Reading a nanobody's interface with a TRASH domain protein, one replacement at a time

The target is a TRASH domain-containing protein from the PVC group of bacteria, and the sequence used here may be only one domain of it. TRASH domains are small, cysteine-rich modules thought to bind metal.
Target sequence: MKILQLTAFLALSGSLLFTSSCGEAVSAKPYPLDTCLVSGEKLGEMGAPVVINHEGQEIKFCCKSCLPDFKEDPAKYLKKLTEKKD
The binder is a nanobody, numbered sequentially along its chain rather than by an antibody scheme.
Starting design: QVKLEESGGGSVQAGGSLRLSCAASGHTSNINAVGWFRQVPGKEREGVARIIIKYGEIWYADSVRDRFTISQDNAKNTVYLQMNSLKLEDTAIYYCTLVLPPKEVTEPGERVWGQGTQVTVSS

Computed backbone of the complex, before any changes:
């Protein structure tokens, strides 16, 4: 008669969980350009920018139809963000 | 090198219509988007309409939505702005514009402007 005591200590694995911090946004690195990542168009002059979060990086486009081009080859466009403007 | 020429401007009575044309010439194979701006002298320019050539996606300013229609004729490298139900406040110089893809990935694209065409709406 001794077996039941052992199991009580194991339950601590408390996974006590942070259940659900809704609204905890992953911190997105701000978009550093004032132009569309795909087209090079100046943002805001012809409608509101389309904004997404790509793997922790905020990205802005001039229009929705830039998304297919970005998704086809994200690395091609993301180079603009890792190199500084002149 | 790409050049833009606007045409179709002029004078019209309120309620009338005009169609502007923007013809592109030169190395036009990389044109992504064509837009129209307008400017009243002494005021900041205002975006009017834009079309994304590859996808046909169109944007209009709220002030012209349902009255203006932008369209393209790819065989002629020409974009049109059909302006219906014209109002006095539509009086401005209208400019066609586009952005060329940059030569280097890290550089901004080059914006090209037309010379402008006057639209005058009278009562």
């Amino acid at each position: 008669m001794k077996i039941l005591q052992l199991t009580a200590f194991l339950a601590l694995s408390g996974s006590l969980l942070f259940t659900s911090s809704c609204g905890e946004a992953v911190s997105a690195k701000p978009y550093p350009l004032d132009t569309c990542l795909v087209s090079g168009e100046k943002l805001g002059e012809m409608g509101a920018p389309v904004v997404i979060n790509h793997e922790g990086q905020e990205i802005k486009f001039c229009c929705k139809s830039c998304l297919p081009d970005f998704k086809e080859d994200p690395a091609k466009y993301l180079k603009k963000l890792t190199e500084k403007k002149d | 090198q790409v050049k833009l020429e606007e045409s179709g401007g002029g004078s019209v009575q309120a309620g009338g219509s005009l169609r502007l044309s923007c013809a592109a010439s030169g190395h036009t194979s990389n044109i992504n988007a064509v837009g129209w701006f307008r400017q009243v002298p002494g005021k900041e320019r205002e975006g009017v309409a834009r079309i994304i050539i590859k996808y046909g996606e169109i944007w209009y300013a709220d002030s012209v939505r349902d009255r203006f229609t932008i369209s393209q004729d790819n065989a002629k490298n020409t974009v049109y702005l059909q302006m219906n139900s014209l109002k006095l406040e539509d009086t401005a110089i209208y400019y066609c514009t586009l952005v060329l893809p940059p030569k280097e990935v890290t550089e901004p694209g080059e914006r090209v402007w037309g010379q402008g065409t006057q639209v005058t709406v009278s009562s």

The site on the target combines a loop stretch, Ser39 to Gly47, with the cysteine-containing segment around Cys62 to Cys66 and helical residues running on to Glu83. It offers acids (Glu41, Glu45, Asp69, Glu83), lysines (Lys64, Lys79, Lys80), small polar Ser65 and greasy Met46. In the starting model, the binder's CDR2 does much of the work: Arg50 reaches Met46 and Cys62, Tyr55 meets Ser65 and Asp69, Glu57 hydrogen-bonds around Lys64 and Ser65, and Trp59 covers Met46 and Gly47. Every structure and ranking below is computed; nothing has been measured in an assay. All replacements are in the binder, and each variant is compared with the working design, the best so far.

Begin with two CDR2 positions in the starting design. What does R50S/Y55W do? The variant ranks worse, so the starting design stays. Arg50 had hydrogen-bonded to the target backbone at Met46 and Cys62, and Tyr55 had both touched and hydrogen-bonded Asp69. The model does not place either new side chain reliably, so the contacts cannot say how the loss arises. Serine is short and uncharged, which may leave Arg50's role unfilled, but the two replacements are not separated.

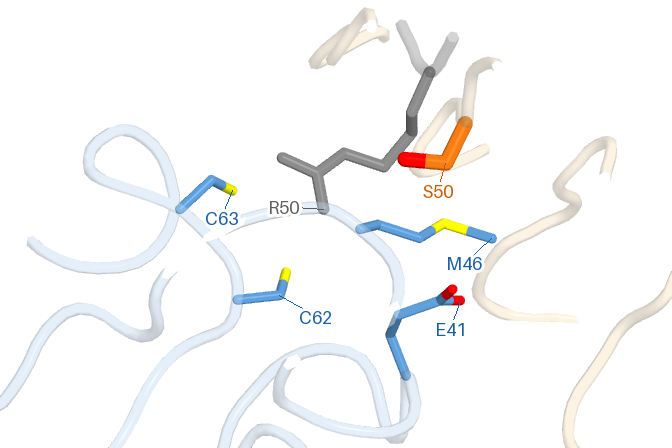
Close-up of R50S with target residues Glu41, Met46, Cys62 and Cys63; the old side chain is gray, the new one orange and the target's residues blue. In every panel, a dashed line is a polar contact in that particular model; the text goes by what most predictions agree on, which may be fewer bonds.

Now pair CDR1 with CDR2: how does N32H/I52T fare? It ranks better and becomes the working design. Asn32 had only grazed target Ser39, whereas His32 lies against Ser39, Ser65 and Cys66. Ile52 had rested on Cys63; Thr52 instead touches and hydrogen-bonds Ser65. A larger ring at 32 and a polar group facing a serine both seem reasonable here, though the gain belongs to the pair.

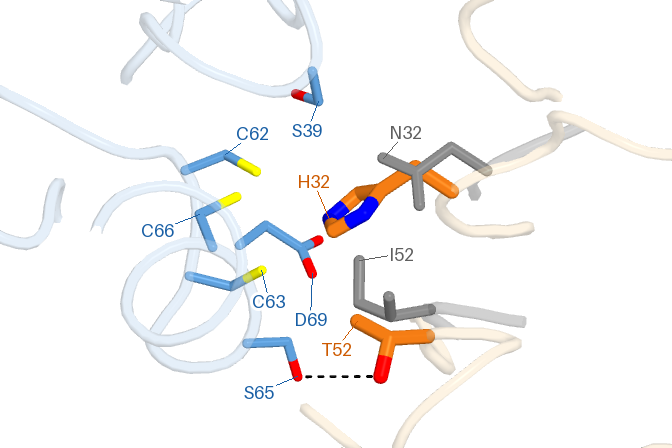
Close-up of N32H and I52T with target residues Ser39, Cys62, Cys63, Ser65, Cys66 and Asp69.

Keep those two, and exchange one basic residue for another in CDR2. Is R50K an improvement? The variant scores above the working design and replaces it. Lys50 keeps the salt bridge to target Glu41 and the contact with Met46, but gives up Arg50's hydrogen bonds to the backbone of Met46 and Cys62. Retaining the positive charge fits acidic Glu41, yet the contacts do not explain why lysine does better than arginine.

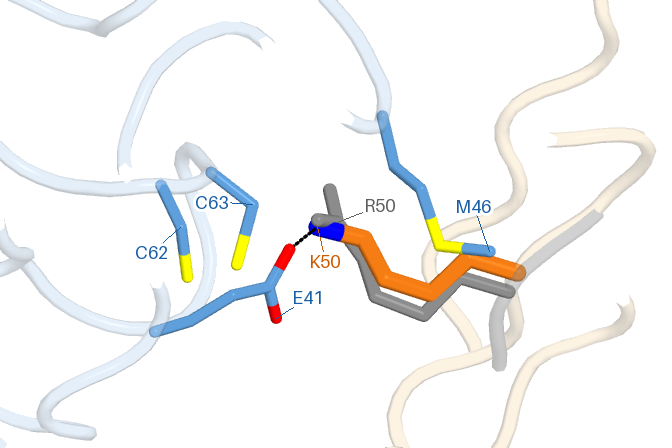
Close-up of R50K with target residues Glu41, Met46, Cys62 and Cys63.

Next come four replacements spread over all three CDRs. Where does G35V/T52E/E57Y/V105Q land? It is predicted to bind far more weakly, and the working design stands. Val35 gains contact with Met46, Glu52 hydrogen-bonds Ser65, and Gln105 swaps contact with Lys80 for a hydrogen bond to the backbone of Ser39. Against that, Tyr57 touches Lys64 and Ser65 but makes none of Glu57's hydrogen bonds to them, and Lys50 loses its salt bridge to Glu41. Losing the acid at 57 beside a lysine is a plausible cost, but four changes came together.

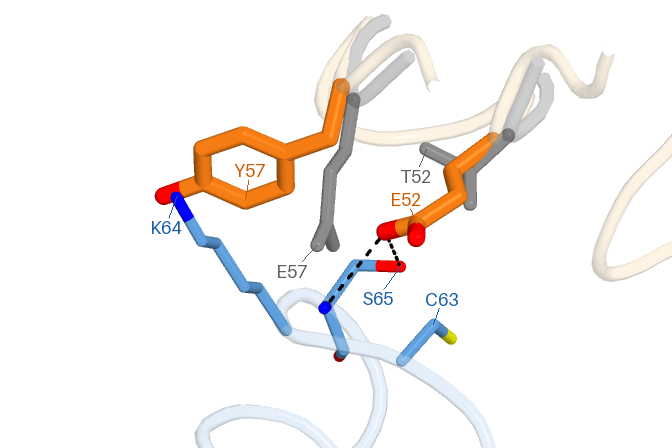
Close-up of E57Y and T52E with target residues Cys63, Lys64 and Ser65.

Consider a change of a single hydroxyl in CDR2: what follows from Y55F? The variant ranks far worse and is set aside. Tyr55 had rested on target Ser65 and Pro68; Phe55 leaves Ser65 for Pro68, Asp69 and Glu72, and the whole binder shifts. His32 and Thr52 lose their contacts with Ser65, while Lys54 gains a salt bridge to Glu72. Without its hydroxyl, the ring is wholly apolar, which probably suits this polar, acidic patch poorly.

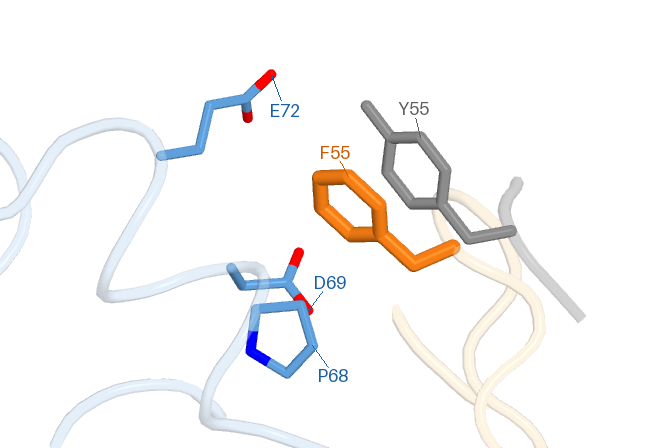
Close-up of Y55F, the old binder laid onto the new pose, with target residues Pro68, Asp69 and Glu72.

Would a positive charge at the same place do, with a CDR3 acid removed as well? Y55K/E107G scores far below the working design, which is kept. Tyr55's contacts with Ser65 and Pro68 have no dependable replacement, since the model leaves Lys55 without a settled position. Glu107 had no lasting contact to lose, and Gly107 is not reliably placed either. Lysine lacks tyrosine's aromatic ring, a possible reason for the drop, but the pair does not isolate it.

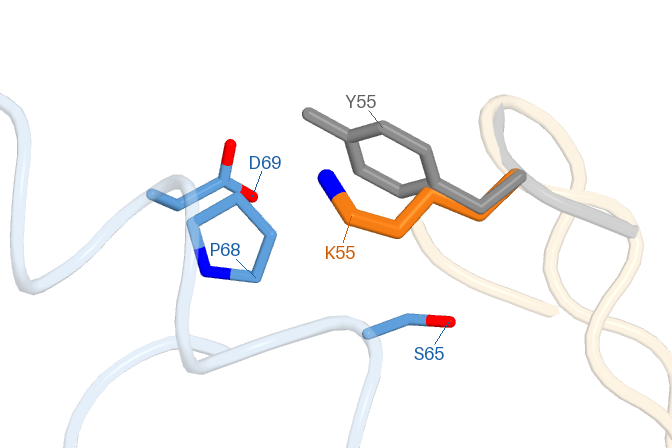
Close-up of Y55K, the variant laid onto the earlier design's pose, with target residues Ser65, Pro68 and Asp69.

Turn to CDR3 and add one methyl group: does G109A matter? The variant ranks level with the working design, so nothing is carried forward. Gly109 had shared a backbone-to-backbone hydrogen bond with target Gly40; Ala109 rests against Gly40 instead. The small side chain evidently fits, and the exchange of contacts appears to balance.

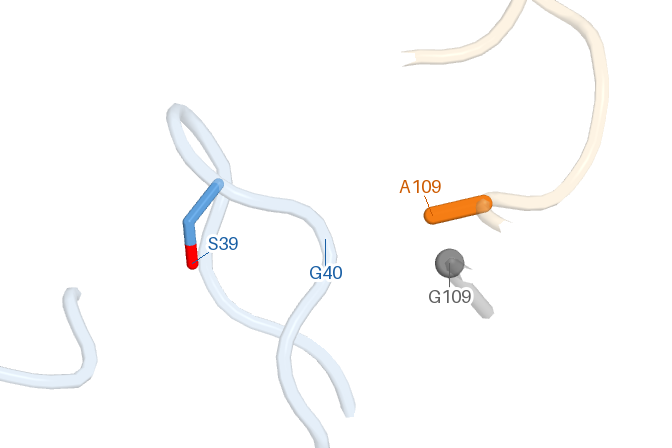
Close-up of G109A with target residues Ser39 and Gly40.

Can a large aromatic residue find something to hold at a CDR3 position that has no lasting contact? E107Y leaves the ranking essentially unchanged, and the working design remains. Glu107 makes no steady contact, and Tyr107 merely grazes target Lys80. A ring that finds so little surface would be expected to contribute little.

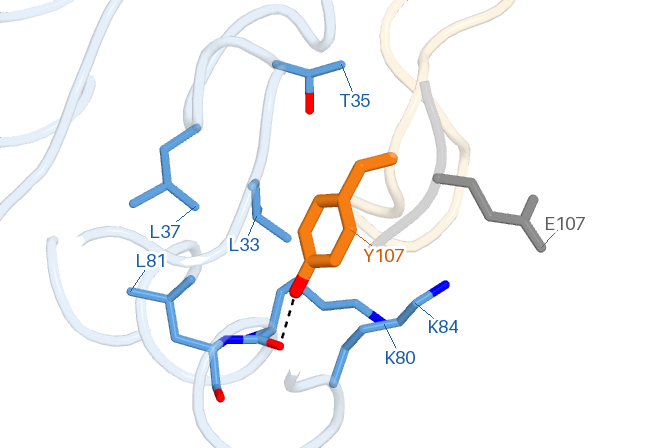
Close-up of E107Y with target residues Leu33, Thr35, Leu37, Lys80, Leu81 and Lys84.

What if two quiet positions, one in CDR1 and one in CDR3, change together as A33S/E107G? The result is a near tie, and the working design is retained. Ser33 brushes target Glu41 and Gly107 brushes Lys80, where neither original residue held a steady contact. Elsewhere, Arg111 gains a salt bridge to Glu41 while His32 trades Ser65 for Cys62. With so little at stake at either position, a flat result is unsurprising.

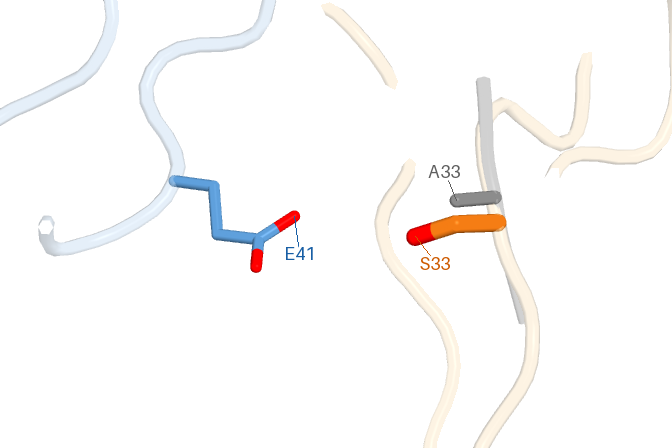
Close-up of A33S with target residue Glu41.

Back at position 55, could a smaller ring that can still hydrogen-bond serve? Y55H is predicted to bind much more weakly, and it is not kept. His55 touches Pro68 and Asp69 and hydrogen-bonds Asp69, but Tyr55's contact with Ser65 is gone. As with phenylalanine, His32 and Thr52 also lose Ser65. One hydrogen bond to Asp69 apparently does not make up for those losses.

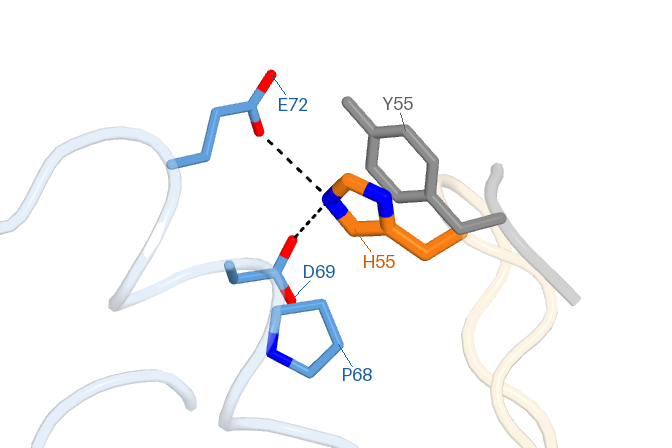
Close-up of Y55H, the old binder laid onto the new pose, with target residues Pro68, Asp69 and Glu72.

Might greasier residues in CDR3 change the picture for phenylalanine? Y55F/V99F/T106V/E107A ranks far worse, leaving the working design in place. Phe55 again sits by Pro68, Asp69 and Glu72. Phe99 adds Met46 to Val99's contact with Glu41, Val106 meets Glu83, and Ala107 still lacks a steady contact. Lys50 loses its salt bridge to Glu41, and Ser65 loses both His32 and Thr52. Y55F alone ranks just as poorly in kind, so it may account for much of this, although the other three are not isolated.

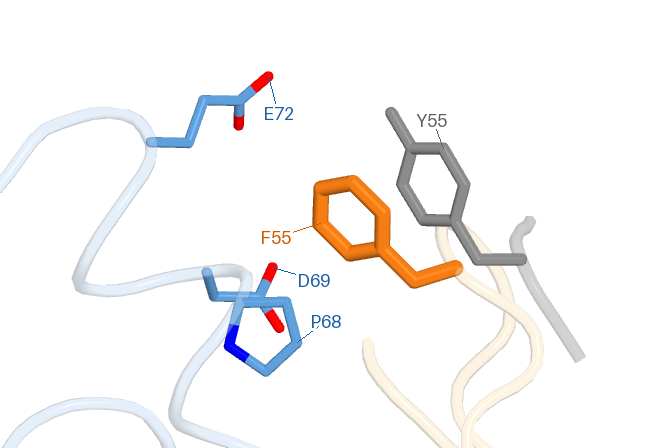
Close-up of Y55F with the old binder laid onto the new pose and target residues Pro68, Asp69 and Glu72.

How does the site respond to Y55P, which removes the ring and the hydroxyl together? The variant falls far below the working design, which carries on unchanged. Pro55 only skims target Ser65, and contact with Pro68 disappears. Proline is too small and lacks the polar group to stand in for tyrosine, which is the likely reason.

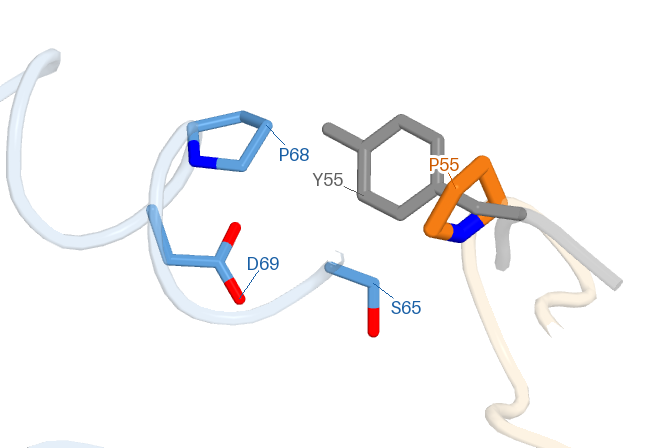
Close-up of Y55P with target residues Ser65, Pro68 and Asp69.

Does lysine at 55 fare differently when its partner is the CDR3 alanine? Y55K/G109A ranks worse, and neither replacement is adopted. Here Lys55 is placed, touching Asp69 and forming a salt bridge with Glu72, but the binder shifts, and His32 and Thr52 lose Ser65 while Phe37 loses Met46. Ala109 keeps the backbone hydrogen bond to Gly40. Since G109A alone ranks level, lysine is the likelier source of the loss; its new charge pairing seems not to repay what goes missing.

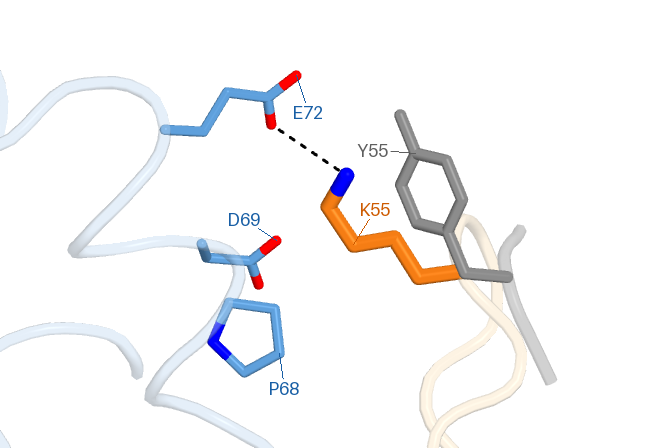
Close-up of Y55K, the old binder laid onto the new pose, with target residues Pro68, Asp69 and Glu72.

Leave Tyr55 alone and alter one CDR2 and three CDR3 positions: what does T52V/P101R/G109A/R111Y give? It ranks better, and all four replacements enter the working design. Val52 trades Thr52's hydrogen bond to Ser65 for contact with Cys63. Arg101 forms a salt bridge with Asp69, where Pro101 had only skimmed Ser39. Ala109 keeps its bond to Gly40 and adds contact, and Tyr111 exchanges Arg111's salt bridge to Glu45 for a hydrogen bond to the backbone of Lys42. Tyr55 now hydrogen-bonds Asp69, and Lys50 regains the backbone of Met46 and Cys62. An added positive charge opposite Asp69 is an attractive explanation, but the gain is shared.

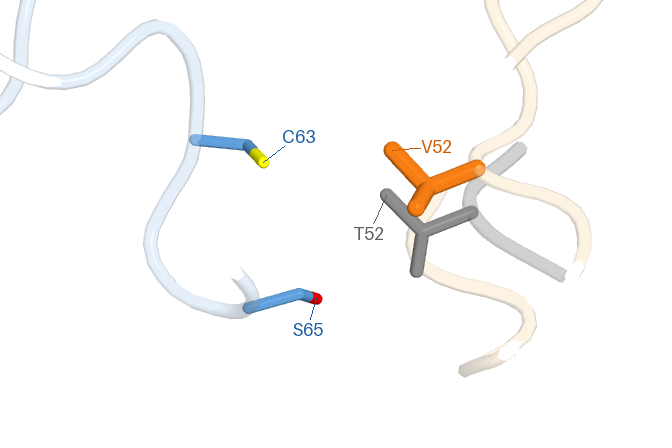
Close-up of T52V with target residues Cys63 and Ser65.

From this new base, what becomes of Y55D/W59A/T106V/Y111R? The variant is predicted to bind far more weakly, so the base is unchanged. Asp55 hydrogen-bonds Ser65 but loses Asp69, Ala59 hardly reaches Met46 where Trp59 had covered Met46 and Gly47, Val106 keeps Lys79 but not Lys80, and Arg111 pairs with Glu41. Shrinking tryptophan to alanine strips away greasy surface, one likely cost among four unseparated changes.

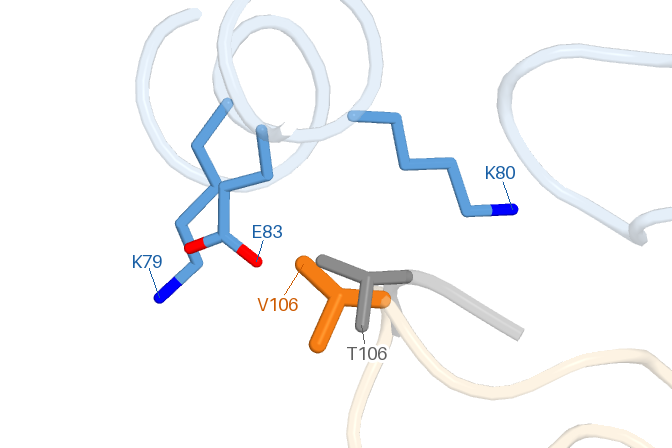
Close-up of T106V with target residues Lys79, Lys80 and Glu83.

Is lysine at 55 received differently in this base, alongside P108E in CDR3? Y55K/P108E comes out about even with the working design, which is kept. Lys55 touches Ser65, hydrogen-bonds its backbone and pairs with Asp69, though Lys54 gives up its own salt bridge to Asp69. Glu108 touches target Thr35 but sits near the like charge of Asp34. One lysine taking over the other's partner may explain why little is gained.

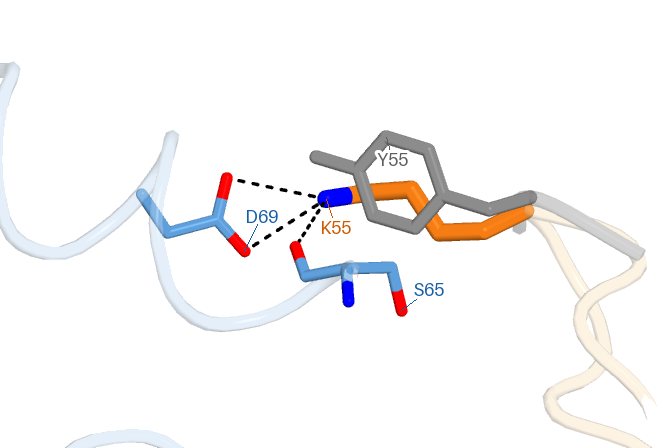
Close-up of Y55K with target residues Ser65 and Asp69.

And if CDR3's Thr106 becomes a long, charged residue? T106K ranks about the same, so threonine stays. Thr106 had rested on target Lys79 and Lys80; Lys106 forms a salt bridge with Glu83 instead. The attraction to the acid may be offset by the lost contacts and the nearby positive charges.

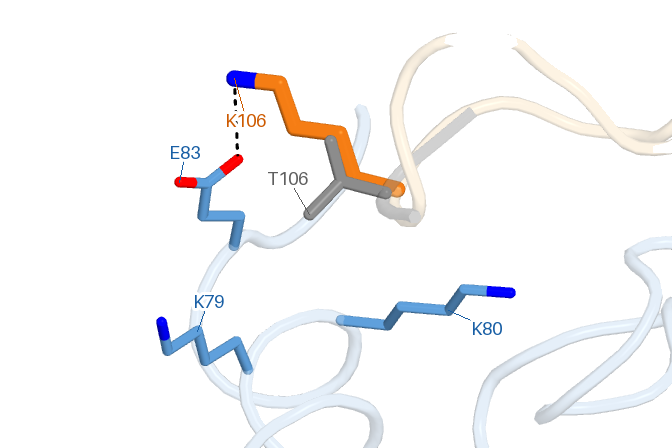
Close-up of T106K with target residues Lys79, Lys80 and Glu83.

With every variant compared, the best overall is the design carrying N32H, R50K, I52V, P101R, G109A and R111Y relative to the start. It ranks far better than the starting design, and its modelled interface is held with moderate confidence.
Final design: QVKLEESGGGSVQAGGSLRLSCAASGHTSNIHAVGWFRQVPGKEREGVAKIVIKYGEIWYADSVRDRFTISQDNAKNTVYLQMNSLKLEDTAIYYCTLVLRPKEVTEPAEYVWGQGTQVTVSS

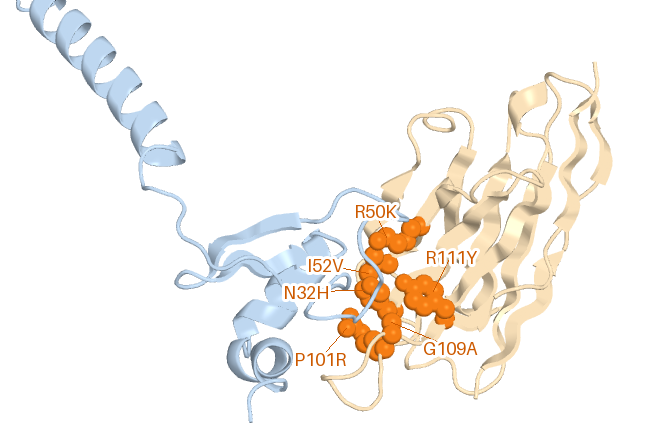
The whole final complex, with the target in pale blue, the binder in pale orange and the side chains that differ from the start as orange spheres.

What does this target want from a binder? The predictions favor a CDR2 that combines charge, polarity and one well-placed aromatic ring. Position 55 is the most demanding. Tyrosine, which meets Ser65 and Asp69, is the safest choice; phenylalanine, histidine and proline each rank far worse alone. Lysine there depends on context: it falls behind in two earlier pairings but draws level in the later design.

At position 50, a basic side chain suits Glu41 and the Met46 region, with lysine favored over arginine. Lys54 and Arg101 supply positive charge to Asp69, though Arg101 was tested only in company. Glu57, with its hydrogen bonds around Lys64 and Ser65, and Trp59, broad enough to cover Met46 and Gly47, look worth keeping; the variants that lose them rank far worse, but always with other changes.

Position 52 is less clear: threonine and then valine each arrive within improved combinations, so neither earns separate credit. The same caution covers His32 and Tyr111. Alanine at 109 is well tolerated, position 106 accepts threonine or lysine, and position 107 seems to matter little. What the predictions advise against is stripping polarity from position 55, or trusting a new salt bridge to repay contacts lost around Ser65.